# Side-chain swaps in a minibinder against a universal stress protein

The target was a universal stress protein from Chromatiaceae.

Target sequence: MNAGEYTHLLVAVDFEPESEVVVARAQRLRHLTGARLTLLHVIEHIPPSMEYLTLGYSGEIALPENRELEAELLAVAVRQMDELGEQLDVAAPDRLVRVGATGHVIDDVAEELGADLVILGRHGRHGLLGLFGSTARTVLRHSTCDVLCVKIDEGST

Starting minibinder sequence: SEMLEEVERKLEIYLKKILRYYRYYREAEDDGEPEEIVREFLAMYYFYRGQALGHRALRRELKAAQ

In silico complex, binder last:
Amino acid sequence: MNAGEYTHLLVAVDFEPESEVVVARAQRLRHLTGARLTLLHVIEHIPPSMEYLTLGYSGEIALPENRELEAELLAVAVRQMDELGEQLDVAAPDRLVRVGATGHVIDDVAEELGADLVILGRHGRHGLLGLFGSTARTVLRHSTCDVLCVKIDEGST
Amino acid sequence: SEMLEEVERKLEIYLKKILRYYRYYREAEDDGEPEEIVREFLAMYYFYRGQALGHRALRRELKAAQ
């Protein structure tokens, strides 16, 4: 733990059950330091070209309800964030849902808020345990503040 | 109705799966995972997107019938 004083923590959440340890660690640090805690979830932007590929090569006519689906994806994420915020006693102004490239959005939000610690999870799903995922790698490469990567244990029992 | 409630419950599950698998696809691609893993996540994204679109249509039909 950094012996210096943190004043504003930013935790990136993905709402997966195996990531509860990341949230728990952030909450513990919040209580130990008295820092403000902001929760951030990033929805990856799905470009229109991916939607054309879903319906074949016929062009722009292919996805009649795309805008409404995007709104429902956002609504689901906001509902999940509100449930988590109530669980953690984090007020609504500190519950953020954004759309974009996850690592870059995390860095942008941290800078915007003046956060001095970013907390994020490290998954073993995509390779050997101990390897950083793309989100963590992007944040570590570009962040201007301390970064805490919490190992996510995907144990079998 | 019970049918409408079930459709809405499934739709929420599918929307959560869309968010999950598109994120997994992007992360796997950026991490340089084997192509078969990247393709598997992308296929899961398309599958759940199709399910969600179908259930949104069914929800509209059920609501119109009320």
């Amino acid at each position: 733990m950094n012996a210096g004083e943190y004043t504003h923590l930013l935790v990136a959440v993905d709402f997966e059950p195996e990531s509860e340890v990341v949230v728990a660690r952030a909450q513990r640090l919040r209580h130990l330091t008295g820092a403000r805690l902001t929760l951030l979830h990033v929805i990856e932007h799905i470009p229109p070209s991916m939607e054309y590929l879903t319906l074949g090569y016929s062009g722009e006519i292919a996805l009649p309800e795309n805008r409404e689906l995007e709104a429902e994806l956002l609504a689901v994420a906001v509902r999940q964030m509100d449930e988590l915020g109530e669980q953690l006693d984090v007020a609504a102004p500190d519950r953020l849902v954004r759309v974009g490239a996850t690592g870059h959005v995390i860095d942008d939000v941290a800078e915007e808020l003046g956060a001095d610690l970013v907390i994020l999870g490290r998954h073993g799903r995509h390779g050997l345990l101990g390897l950083f995922g793309s989100t963590a790698r992007t944040v570590l490469r570009h962040s201007t503040c301390d970064v805490l990567c919490v190992k996510i244990d995907e144990g079998s029992t | 109705s019970e049918m409408l409630e079930e459709v809405e419950r499934k739709l929420e599950i599918y929307l959560k799966k869309i968010l999950r698998y598109y994120r997994y696809y992007r992360e796997a691609e950026d991490d340089g995972e084997p192509e078969e893993i990247v393709r598997e996540f992308l296929a899961m994204y398309y599958f759940y997107r199709g399910q969600a679109l179908g259930h949104r249509a069914l929800r509209r039909e059920l609501k119109a019938a009320q």

Every structure and binding effect described here was computed, not measured.

## p.Tyr22Ala

The first step shortened Tyr22, on the binder's first helix, which lay against target Glu44 and Ile46. Predicted binding improved, and the variant became the baseline, the design to which later swaps were added and compared. Ala22 kept the Ile46 contact, while binder Tyr25 also reached Ile46 and binder Arg26 hydrogen-bonded to the backbone of target His45. Removing the ring probably let these neighbours settle closer, outweighing contacts lost by the second helix.

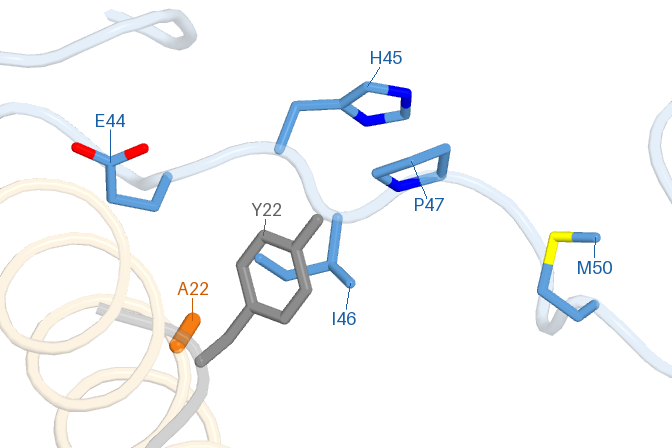
The p.Tyr22Ala swap, with the old side chain gray, the new one orange, and target residues including Glu44, His45 and Ile46 blue. Each close-up shows one of several predicted models, with close polar atoms joined by dashes; the discussion ignores those that don't recur across predictions.

## p.Arg9Lys

Arg9, early in the binder's first helix, had no lasting contact with the target. Lysine left predicted binding essentially unchanged and was not kept. It found no partner either, consistent with a position outside the interface.

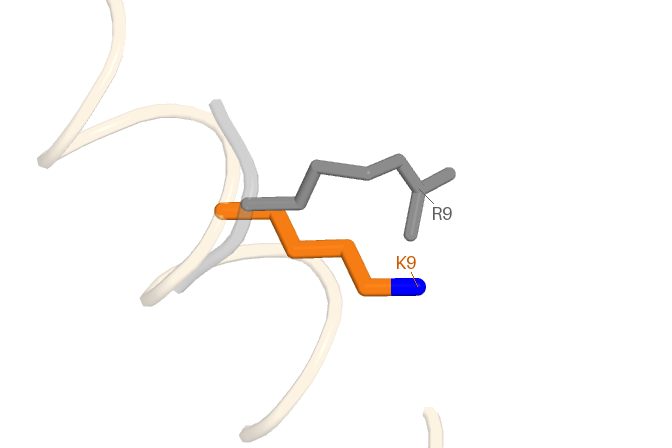
The p.Arg9Lys swap, with no target residue near enough to draw.

## p.Gly32His

Histidine replaced Gly32, a binder loop residue without a regular target partner. The swap was predicted to be neutral, so the baseline stood. His32 did not engage the target, which probably explained the indifference.

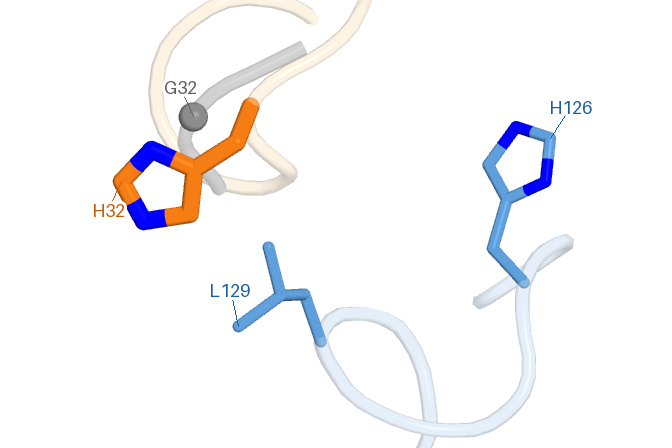
The p.Gly32His swap near target His126 and Leu129.

## p.Leu11Lys + p.Leu15Arg

On the binder's first helix, Leu11 grazed target Glu72, while Leu15 rested on target Glu72, Leu73 and Val76. Making both positively charged was predicted to destabilize the complex severely, and the pair was discarded. The variant could not be placed reliably on the target, leaving its contacts unknown. Charge beside nonpolar Leu73 and Val76 was a plausible cause, although neither swap was tested alone.

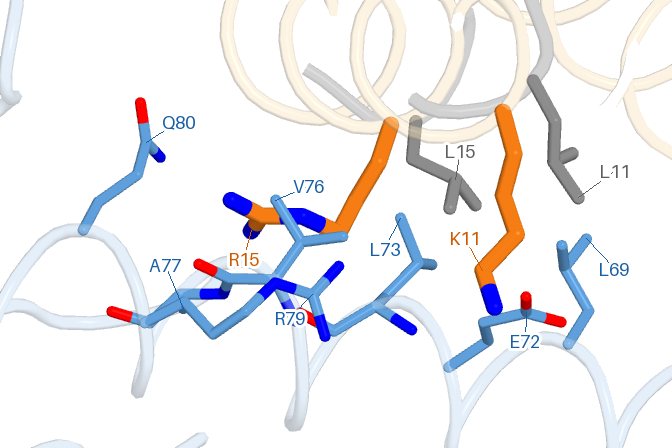
The p.Leu11Lys + p.Leu15Arg variant laid onto the earlier design's pose, near target Glu72, Leu73 and Val76.

## p.Asp31Gln

Asp31, at the end of the binder's first helix, touched target Gly133 and Ser134 and hydrogen-bonded to the Ser134 backbone. Predicted binding was about the same with glutamine, and the baseline kept aspartate. Gln31 only brushed target Gly127, Gly133 and Ser134, suggesting that the hydrogen bond had contributed little.

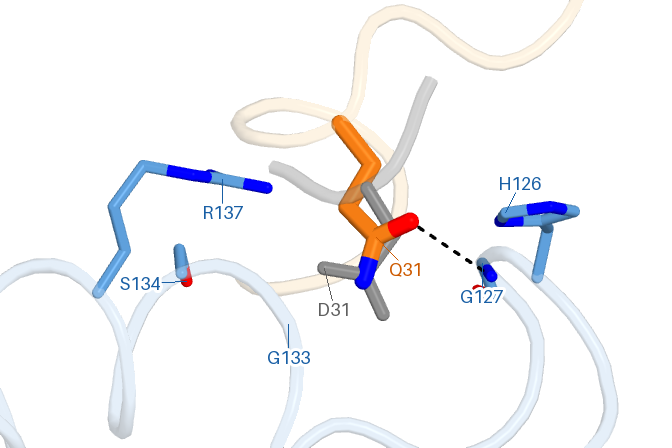
The p.Asp31Gln swap near target Gly127, Gly133 and Ser134.

## p.Leu42Val

Leu42, on the binder's second helix, made marginal contact with target Ile46. Valine reduced predicted binding and was dropped. Val42 actually sat against target Ile46 and Met50, but binder Arg26 lost its hydrogen bond to target His45. These contacts did not clearly explain the result; valine's weaker preference for helices may have mattered.

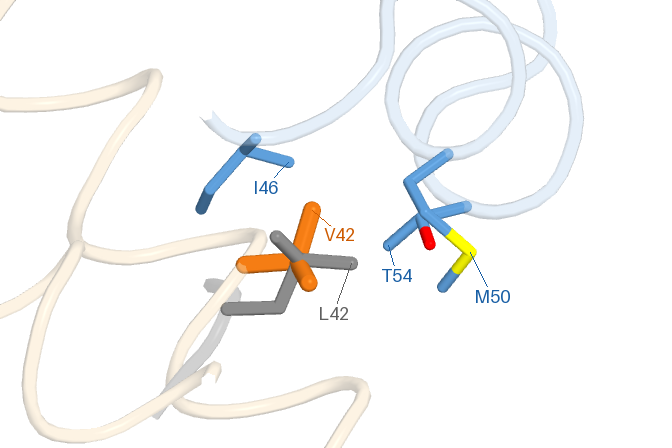
The p.Leu42Val swap with target Ile46, Met50 and Thr54.

## p.Leu11Tyr + p.Arg49Asn

Binder Leu11 skimmed target Glu72. Arg49, on the binder's second helix, hydrogen-bonded to target Asn66, lay along Leu69 and formed a salt bridge with Glu70. Together, the swaps greatly reduced predicted binding, and neither was retained. Tyr11 gained contact with target Leu69 and a hydrogen bond to Glu72, whereas Asn49 scarcely reached Leu69. Losing arginine's length and charge was the likelier cost, though the tyrosine could not be cleared.

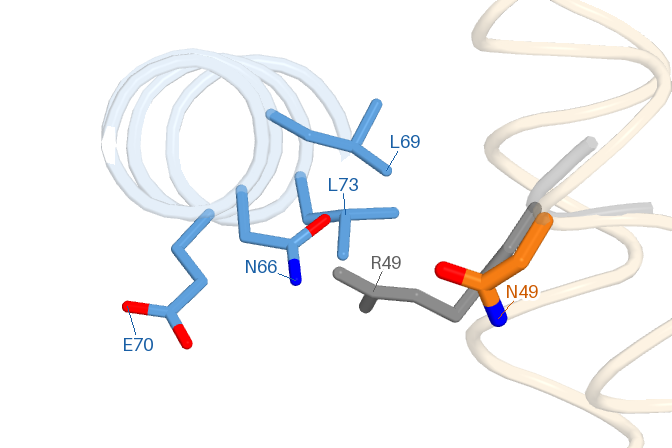
The p.Arg49Asn swap with target Asn66, Leu69 and Glu70.

## p.Glu12Phe

Glu12, on the binder's first helix, formed a salt bridge with target Arg79. With phenylalanine there, predicted binding hardly moved, and the baseline stayed. The ring lay against target Val76 and Arg79, while binder Lys16 lost Val76 and binder Arg26 lost its bond to target His45. New nonpolar contact may have roughly repaid these losses.

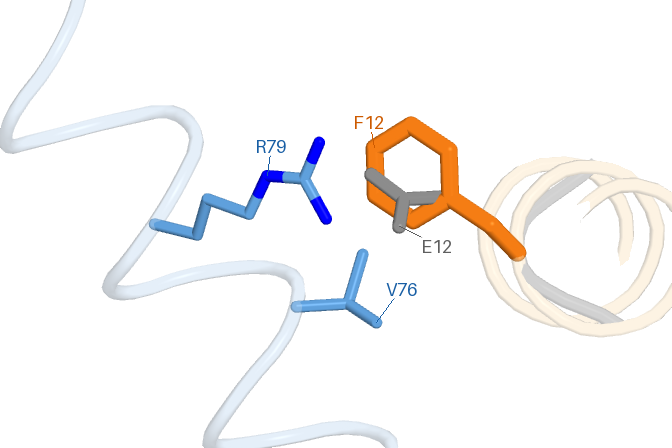
The p.Glu12Phe swap beside target Val76 and Arg79.

## p.Leu15Arg + p.Ala22Met

Binder Leu15 covered target Glu72, Leu73 and Val76, and binder Ala22 met target Ile46. The double swap was predicted to destabilize the complex strongly and was set aside. Both new residues kept those partners, and Arg15 added a salt bridge to Glu72, but its charge came close to that of target Arg79. Repulsion there, renewed bulk at position 22, or both could have been responsible.

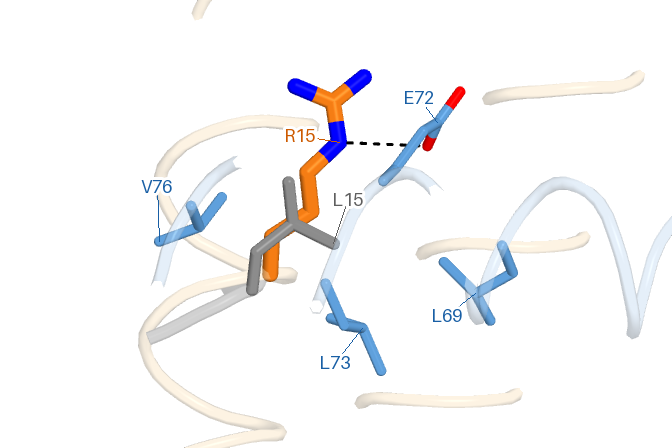
The p.Leu15Arg swap with target Glu72, Leu73 and Val76.

## p.Arg60Lys

Arg60, late in the binder's second helix, held no persistent target contact in the baseline. Lysine made no appreciable difference to predicted binding and was not adopted. It likewise lacked a partner and preserved the charge, so presumably little was disturbed.

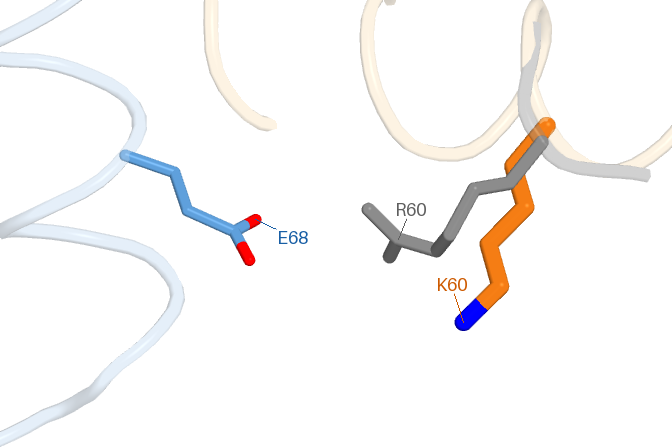
The p.Arg60Lys swap near target Glu68.

## p.Asp31Arg

This step reversed the charge of binder Asp31, which adjoined target Gly133 and Ser134. Predicted binding was effectively unchanged, as was the baseline. Arg31 made no sustained target contact, again implying that the aspartate's interactions were dispensable.

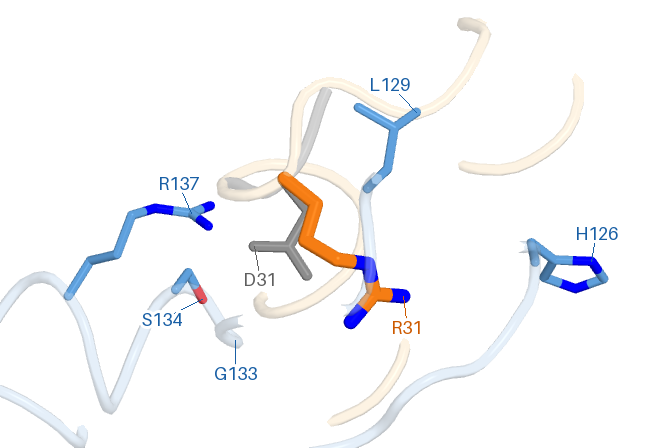
The p.Asp31Arg swap near target Gly133, Ser134 and Arg137.

## p.Ala22His

Histidine was placed where binder Ala22 touched target Ile46. Predicted binding fell sharply, so alanine remained. His22 contacted target Glu44 and Ile46 and hydrogen-bonded to the His45 backbone. However, binder Arg26 lost its own bond to that backbone, and binder Tyr25 and Arg49 lost target Ile46 and Glu70, respectively. These were the contacts gained with alanine, suggesting that a ring here, whether histidine or tyrosine, obstructed the surrounding fit.

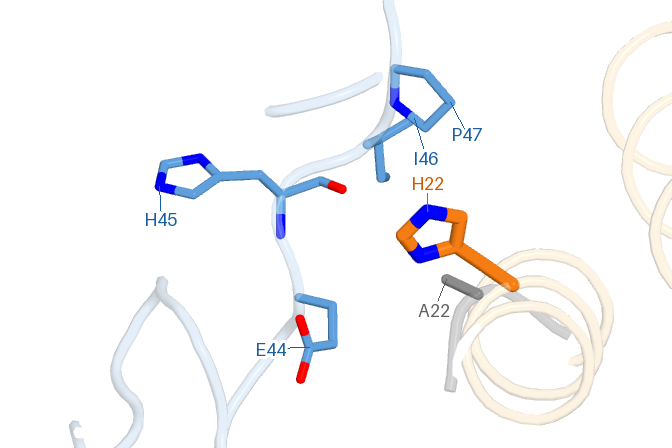
The p.Ala22His swap with target Glu44, His45 and Ile46.

## p.Glu27Asp + p.Tyr45Ala

In the binder, first-helix Glu27 lightly touched target His123, Ser134 and Thr135, and second-helix Tyr45 leaned on target Ile46. Shortening both caused a large reduction in predicted binding, and the pair was rejected. Asp27 had no regular partner. Ala45 still met Ile46, but binder Tyr25 shifted from Ile46 to target Pro47, and binder Arg49 lost target Glu70. Removing the ring may have rearranged the cluster around Ile46, although the swaps' effects were not separated.

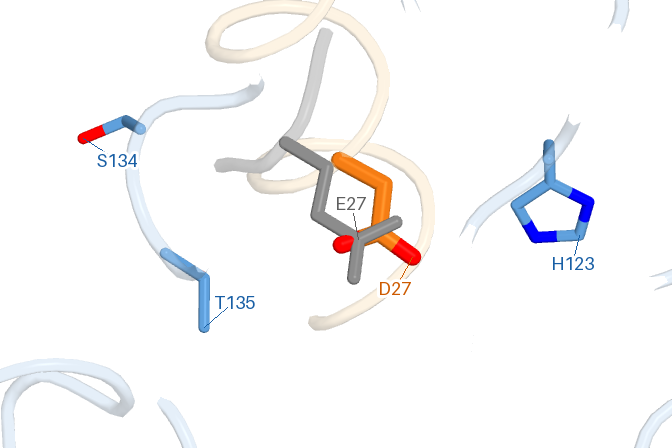
The p.Glu27Asp swap near target His123, Ser134 and Thr135.

## p.Asp30Asn + p.Arg56Met

Asp30, on the binder's first helix, touched target Ser134, while Arg56, on its second, formed salt bridges with target Glu68 and Glu72. The swaps were predicted to stabilize the complex, and both joined Ala22 in the baseline. Asn30 kept the Ser134 contact. Met56 lay across target Glu68, Leu69 and Glu72, and binder Arg59 and Arg60 gained salt bridges to Glu68. Methionine plausibly added nonpolar contact while its neighbours took over the charge pairing, but Asn30 may have shared the credit.

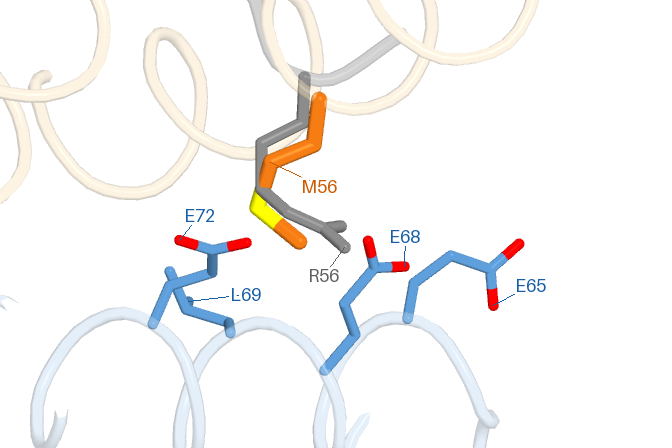
The p.Arg56Met swap with target Glu68, Leu69 and Glu72.

## p.Leu53Tyr

Leu53, on the binder's second helix, rested against target Glu65 and Leu69. Tyrosine left predicted binding level with the new baseline and was not carried forward. Tyr53 met target Leu63 instead, while binder Arg49 exchanged its hydrogen bond to target Asn66 for a salt bridge to Glu70. The trades apparently balanced.

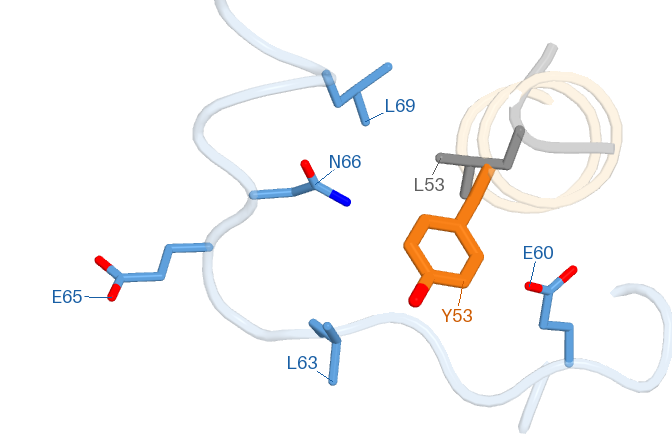
The p.Leu53Tyr swap with target Leu63, Glu65 and Leu69.

## p.Asp31Trp + p.Tyr45Ala

Binder Asp31 now only grazed target Phe132, Gly133 and Ser134, while binder Tyr45 still lay on target Ile46. Predicted binding was reduced by the pair, and the baseline held. Trp31 settled onto the segment that aspartate had grazed, but Ala45 left the target, and binder Ala22, Tyr25 and Arg26 all lost Ile46. Since other swaps at position 31 had been neutral, the missing tyrosine was the likelier cause, though this remained unproven.

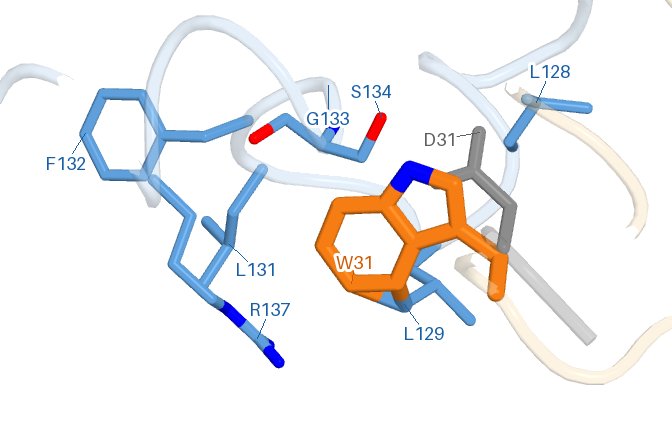
The p.Asp31Trp swap with target Phe132, Gly133 and Ser134.

## p.Arg26Ile + p.Glu27Lys

On the binder's first helix, Arg26 touched target Ile46, formed a salt bridge with Glu44 and bonded to the His45 backbone; binder Glu27 had no stable partner. Predicted binding was practically unchanged after both swaps, and neither was kept. Ile26 lay against Glu44 and Ile46 without the polar bonds, Lys27 reached target Phe132, and binder Arg23 lost its salt bridge to target Asp14. Nonpolar contact may have offset the polar losses.

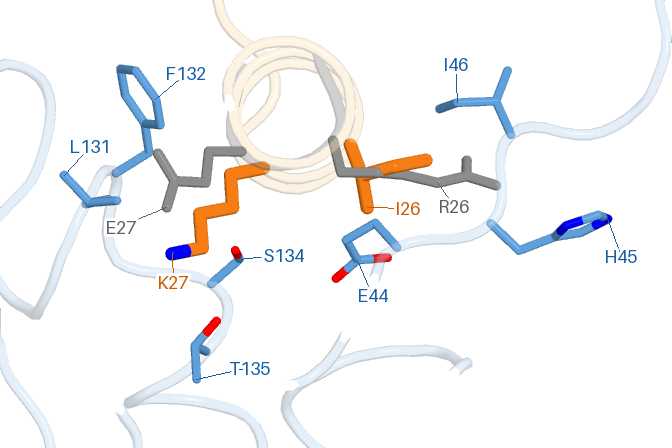
The p.Arg26Ile + p.Glu27Lys swaps with target Glu44, His45, Ile46 and Phe132.

## The final design: p.Tyr22Ala + p.Asp30Asn + p.Arg56Met

The best design carried these three swaps, and its predicted binding was greatly improved over the start, with a confidently modelled interface.

Final sequence: SEMLEEVERKLEIYLKKILRYARYYREAENDGEPEEIVREFLAMYYFYRGQALGHMALRRELKAAQ

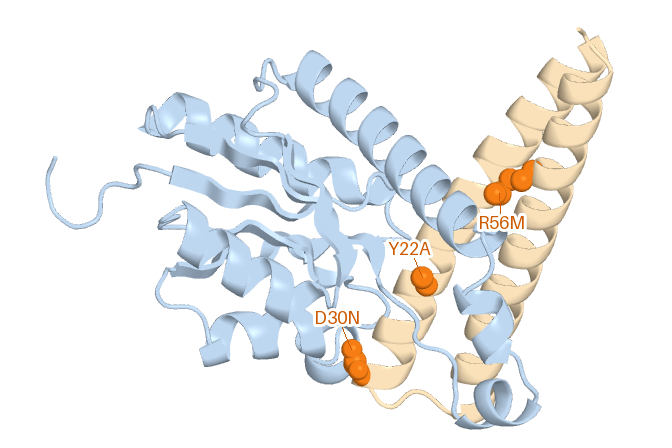
The whole final complex, with the target pale blue, the binder pale orange and the side chains that differ from the start as orange spheres.

The predictions favored nonpolar cover for target Leu69, Leu73 and Val76, supplied by binder Leu15, Ile18, Leu19, Leu53 and Met56. Around target Ile46, they favored a small residue at binder position 22, flanked by aromatic Tyr25 and Tyr45, with leucine over valine at 42. Complementary charges bordered these patches: binder Arg20 and Arg23 paired with target Glu16, binder Arg59 and Arg60 with target Glu68, and the long binder Arg49 reached target Glu60 and Asn66. Binder positions 9, 12, 31, 32, 53 and 60 tolerated the single swaps tried, without gain.

The clearest thing to avoid was a ring at binder position 22. On the weaker evidence of paired swaps, the predictions also disfavored arginine at 15 and short side chains at 45 and 49.